The starting design is a 93-residue minibinder against a transmembrane protein from Pirellulaceae, of which the sequence below may be a single domain.

Target: MIPNDYEPLLLNFHDVRLVDGASVIGDDGGGRLELDGDRIFSRDPAGQLPTRFVNSSLQQLRSCIDAHRGYADTVRDDDEGAAATVFADAIRGIDAECFADPENWWAVVVEQTRDGLL

Starting binder: MSAEELTEEIIEAVKDKEGFRILRDEVKKAKKEHPKEAKAFLMVLYSAGFGDFGLSFEKIRKKMLAVFEKSPHLFELGKKKLGEAKEVIKKQQ

Predicted structure:
Amino acid sequence: MIPNDYEPLLLNFHDVRLVDGASVIGDDGGGRLELDGDRIFSRDPAGQLPTRFVNSSLQQLRSCIDAHRGYADTVRDDDEGAAATVFADAIRGIDAECFADPENWWAVVVEQTRDGLL
Amino acid sequence: MSAEELTEEIIEAVKDKEGFRILRDEVKKAKKEHPKEAKAFLMVLYSAGFGDFGLSFEKIRKKMLAVFEKSPHLFELGKKKLGEAKEVIKKQQ
């Protein structure tokens, strides 16, 4: 249901908590992770950083985390571009809504893996 | 312009989508010749624009200053592209 913590992407999770009317399930190091219906968003309650769509469901969020774990376990320095493309394709197959906006959470993670930052 | 002034102006410029894109795209090109410093520069851009990597603004500033200290090329690149980013942001009015 709610995922386990995932340190490589600074993902920390808790059981659902109501905080000022929002259903909060964790944080991503810069914002808090909120459920809105089935959808997950990263939101800065102070309003200083943009709200970003994360996933269409908790199941898809878990699957995307697993896909990054697979990428991170197998990526090599001499194959970063190809590995990032495979990772991006996996994310798209799990939840295509992640790429509807290039500023969406996983879309940014994909770009960071292409840049060699993750 | 000082490294400190450039740092603050970059942090402000990347809050705009086009400012972020202009700076990110040019710094990505520098990865081939300046891999460590260009990657650090990119981390600053994502952190300042999206809050990524869990960096406080104090750490963001320190990281950017370290990049400019180690790479005069990236300092000059930053100055040039900041000027271009500011022109584009202004035209969006």

All structures and binding outcomes here are computed, with no experiment behind them.

Binder helix 3 lays K39, L42, M43 and Y46 around target L117, while its F50 rests on target P50, R52 and E103. In the following loop, D52 pairs with target R52, and F53 covers target Q112, L117 and L118. Helix 2 brings K17, K28 and K31 to the target's acidic E103, E111 and D115. This design is the first lead, and mutations always refer to the binder.

## Round 1: F53->M

The mutation is F53->M, and the predicted hold on the target is much looser. Methionine keeps target L118 but loses Q112 and L117, and binder K31 loses its salt bridge. A flexible chain probably cannot span the patch as the ring does.

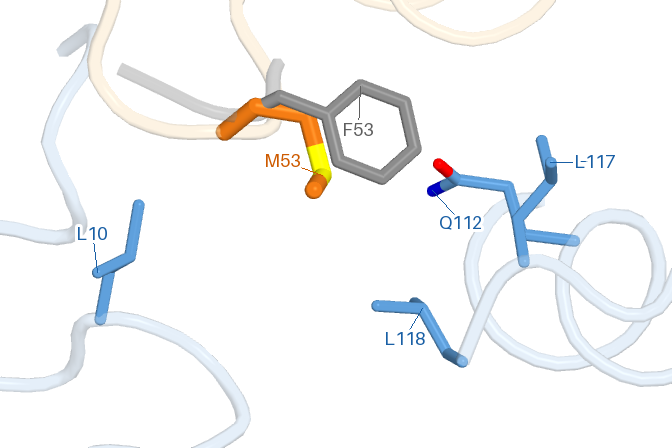
F53->M near target L10, Q112, L117 and L118, with the old side chain gray, the new one orange and target residues blue. Each close-up shows one of several predicted models, with close polar atoms joined by dashes; only those that persist from model to model count as bonds in the text.

## Round 2: I11->L/K28->H

Introduce I11->L/K28->H and predicted binding declines sharply. No reliable pose emerges. I11, in helix 1, has no stable target contact, whereas K28 pairs with target E111 and D115. Losing that charge is a plausible cause, but neither mutation is tested alone.

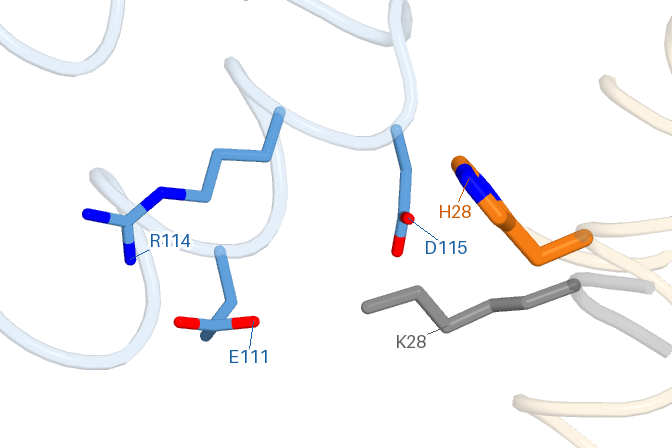
K28->H beside target E111, R114 and D115.

## Round 3: Y46->S

Following Y46->S, the binder is predicted to bind far more weakly. Tyrosine lies across target V108, Q112 and L117, while the serine variant cannot be placed with confidence. Serine is likely too small to cover this largely nonpolar surface.

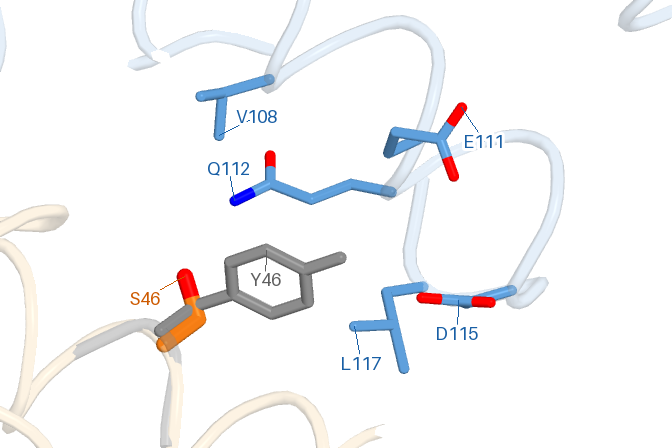
Y46->S laid onto the earlier pose, near target V108, Q112 and L117.

## Round 4: A48->G

Judged against the current lead, the A48->G variant's modelled hold is far looser. Its placement is uncertain, although A48 only grazes target L49. Contacts do not explain the loss; glycine may destabilize helix 3.

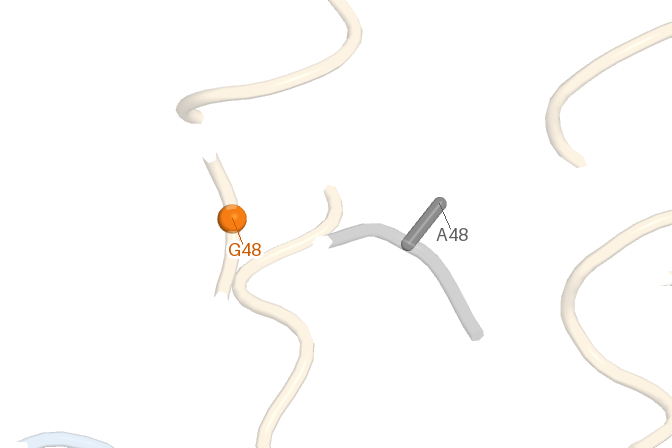
A48->G laid onto the earlier pose, with no target residue close enough to draw.

## Round 5: K39->H

K39->H sends predicted binding far below the current lead's. Lysine lies along target G116 and L117; with histidine there is no dependable pose. The shorter, rigid side chain may be unable to follow that surface.

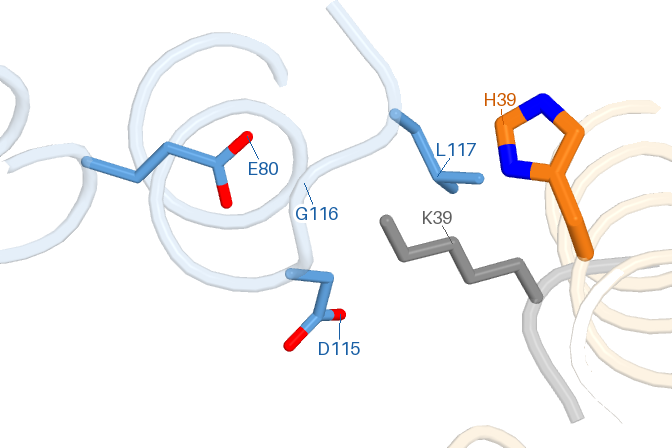
K39->H near target E80, D115, G116 and L117.

## Round 6: L42->Y

With L42->Y, the computed hold is much looser. Leucine sits against target D115 and L117. The variant docks differently, with tyrosine hydrogen-bonding to target E7 and touching P8 and L10, which suggests the ring is too bulky for the original site.

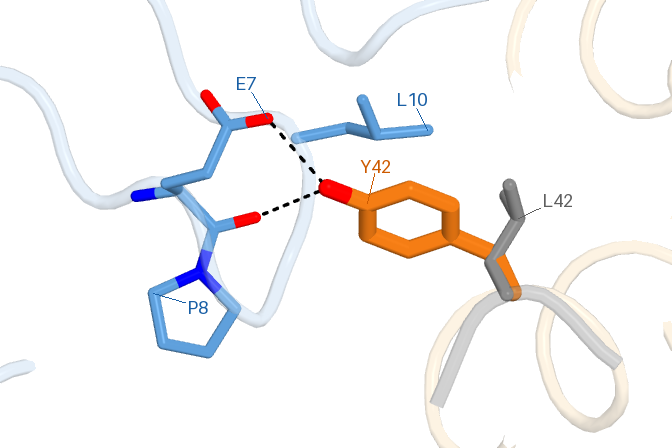
L42->Y near target E7, P8 and L10, with the old binder laid onto the new pose.

## Round 7: Y46->W

Introducing Y46->W brings a decline in predicted binding. Tryptophan keeps tyrosine's partners, reaches target E111 and hydrogen-bonds to D115. Binder K17 and R24 gain salt bridges, but those from K28 to target E111 and from K31 to target D115 disappear, and M43 leaves target L117. The larger ring seems to unsettle its neighbors.

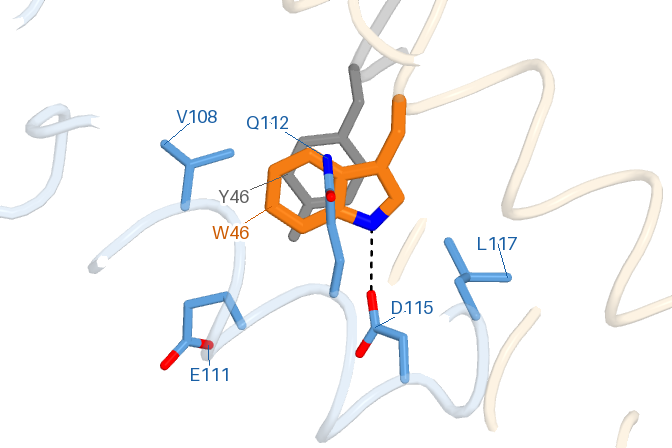
Y46->W among target V108, E111, Q112, D115 and L117.

## Round 8: F53->E

After F53->E, modelled binding is far weaker. The ring's contacts with target Q112, L117 and L118 give way to an uncertain pose. Burying a carboxylate against two leucines is probably costly.

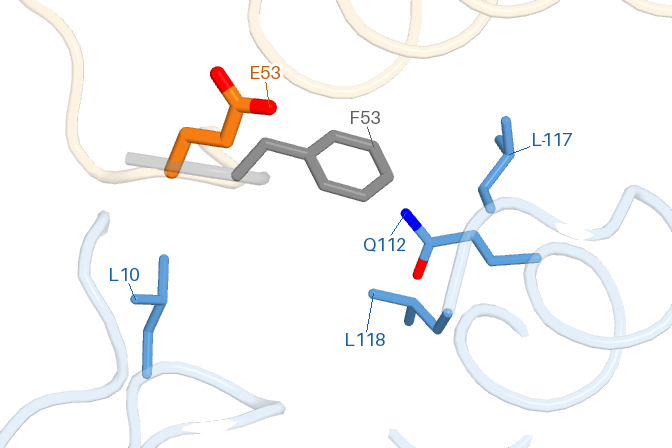
F53->E near target L10, Q112, L117 and L118.

## Round 9: L42->M

Against the current lead, L42->M has a looser predicted hold. Methionine still touches target D115 and L117, and binder F50 gains target V108, but binder K31 loses its salt bridge. The contacts offer no clear cause; branched leucine may simply fit better.

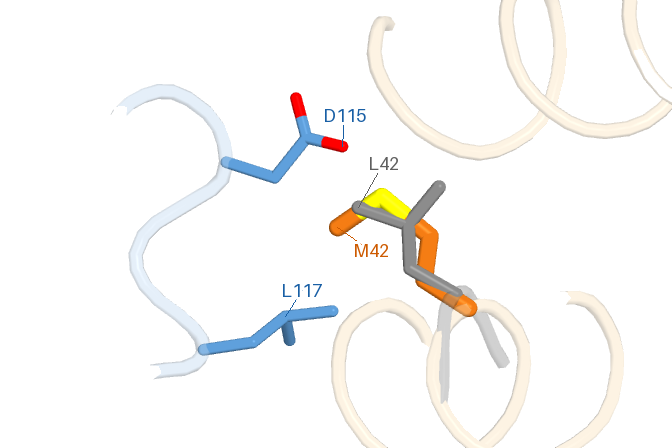
L42->M beside target D115 and L117.

## Round 10: D52->W

D52->W takes computed binding steeply down, so the starting design remains the current lead. Aspartate pairs with target R52 and hydrogen-bonds to Q112; the variant has no convincing pose. Tryptophan removes the charge and probably crowds this polar site.

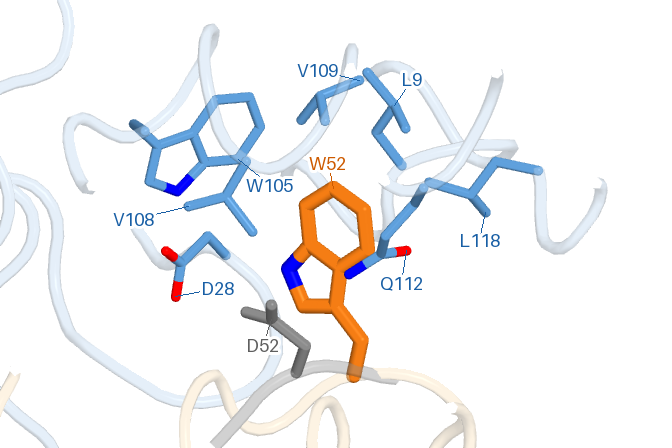
D52->W near target W105, V108, Q112 and L118.

## Round 11: K28->R/K31->L

The mutations are K28->R/K31->L, and the predicted hold is tighter. Both carry forward. On helix 2, arginine retains the salt bridges to target E111 and D115, while leucine gives up K31's polar bonds and only brushes D115. Binder F50 gains target V108, and binder M43 leaves target L117. Arginine's broad charged group or leucine's helix preference could help, but their effects are not separated.

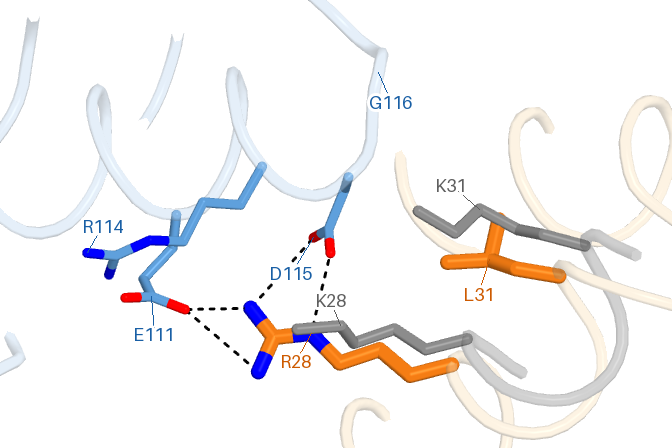
K28->R/K31->L near target E111, R114, D115 and G116.

## Round 12: A30->S

Add A30->S and predicted binding improves, making this the current lead. Neither residue at this helix 2 position has a lasting target contact, but nearby binder R28 now rests against target D115. Any benefit appears indirect.

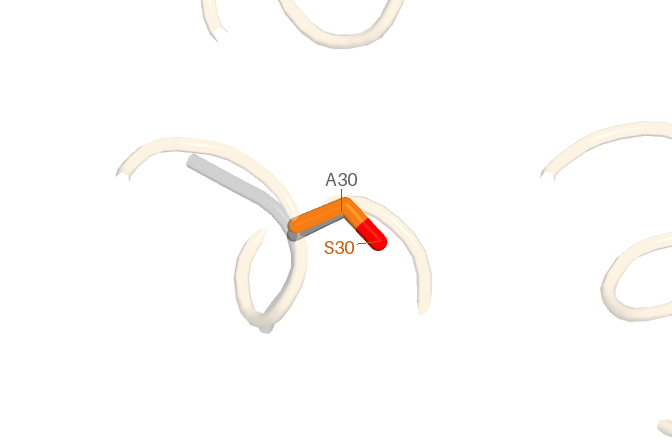
A30->S, with no target residue close enough to draw.

## Round 13: F50->W

Following F50->W, the binder is expected to bind far more weakly. Both rings touch target P50, R52, E103 and V108, and binder K17 even gains a salt bridge to target E103. These contacts leave the drop unexplained, though the larger ring may fit poorly.

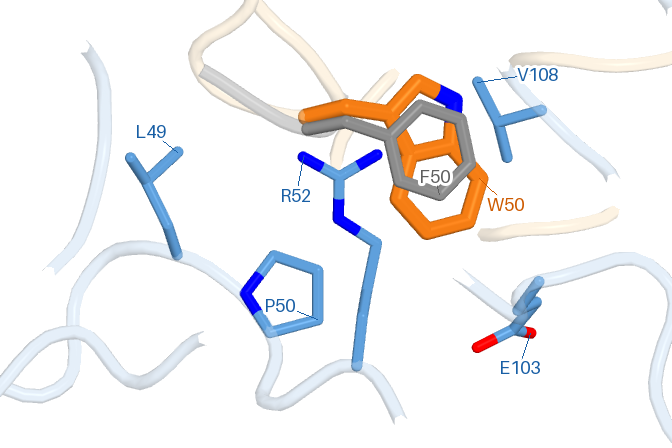
F50->W among target L49, P50, R52, E103 and V108.

## Round 14: Y46->H

Compared with the current lead, Y46->H has a much looser modelled hold. Tyrosine covers target V108, Q112 and L117 and, in this lead, hydrogen-bonds to D115. Histidine yields no trustworthy pose, probably being too short and polar to do both jobs.

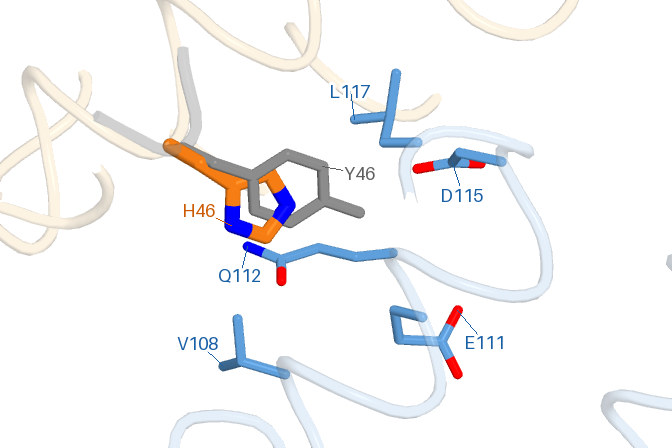
Y46->H laid onto the earlier pose, near target V108, Q112, D115 and L117.

## Round 15: G49->R

G49->R lifts predicted binding far above the current lead's and is kept. Glycine only skims target L49 and P50, whereas arginine forms a salt bridge with target E103. The charge pairing likely helps, and replacing glycine may also steady helix 3.

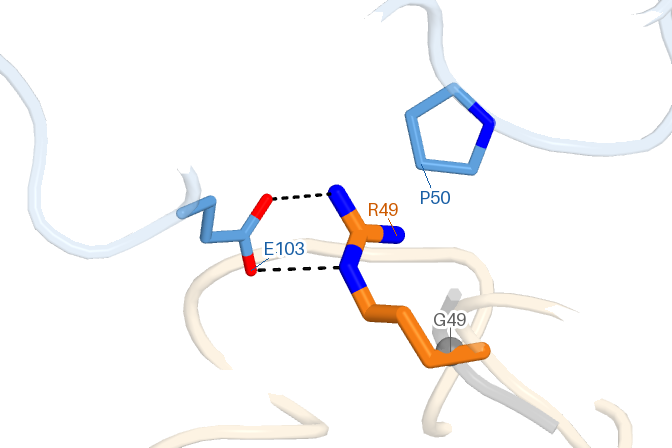
G49->R beside target P50 and E103.

## Round 16: R28->Q

With R28->Q, the computed hold is about the same, and the current lead keeps arginine. Glutamine replaces the salt bridges to target E111 and D115 with hydrogen bonds, while binder R49 gains contact with target P50. A neutral donor apparently suffices in this background.

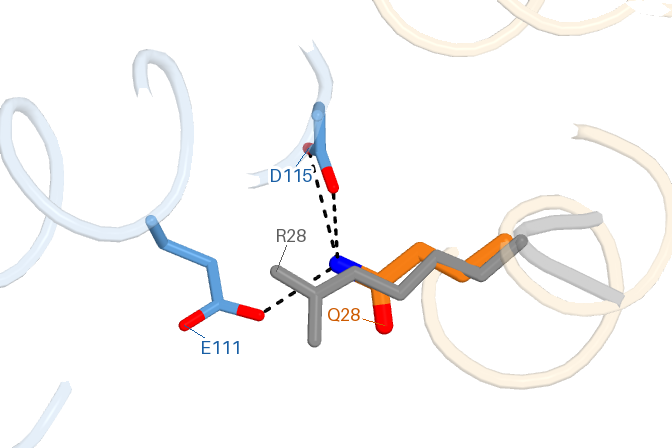
R28->Q beside target E111 and D115.

## Round 17: K39->N/D52->N

Introducing K39->N/D52->N lowers predicted binding, so neither is kept. N39 retains target L117 but loses G116; N52 retains the hydrogen bond to target Q112 but loses the salt bridge to R52. Binder L42 gains target L117, and binder R28 no longer nestles against target D115. Shorter reach at 39, lost charge at 52, or both could be responsible.

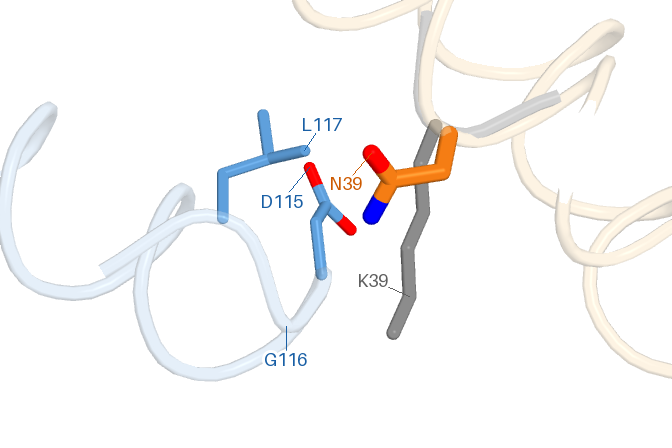
K39->N near target D115, G116 and L117.

## The final design and what the target favors

The best design carries K28->R/A30->S/K31->L/G49->R. It has a confidently modelled interface and is predicted to bind far better than the start.

Final binder: MSAEELTEEIIEAVKDKEGFRILRDEVRKSLKEHPKEAKAFLMVLYSARFGDFGLSFEKIRKKMLAVFEKSPHLFELGKKKLGEAKEVIKKQQ

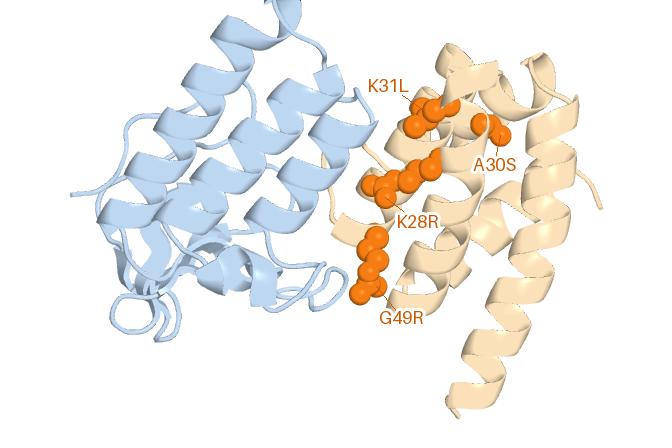
The final complex, with the target pale blue, the binder pale orange and side chains that differ from the start as orange spheres.

The predictions favor a closely fitted aromatic core on the binder: Y46 over target V108, Q112 and L117, F50 against target P50 and V108, and F53 over target L117 and L118. Beside it, they prefer leucine at binder position 42 and a long lysine at 39.

Around that core they favor complementary polar groups: arginine at binder position 49 for target E103, aspartate at 52 for target R52, and a long hydrogen-bond donor, arginine or glutamine, at 28 for target E111 and D115. Serine at 30 seems to help indirectly, while leucine at 31 is untested alone.

On the binder, the predictions argue against shrinking the rings at 46 and 53, placing an acid at 53, using tryptophan at 46, 50 or 52, putting tyrosine or methionine at 42, and introducing glycine at 48. Extra contacts alone do not ensure better predicted binding.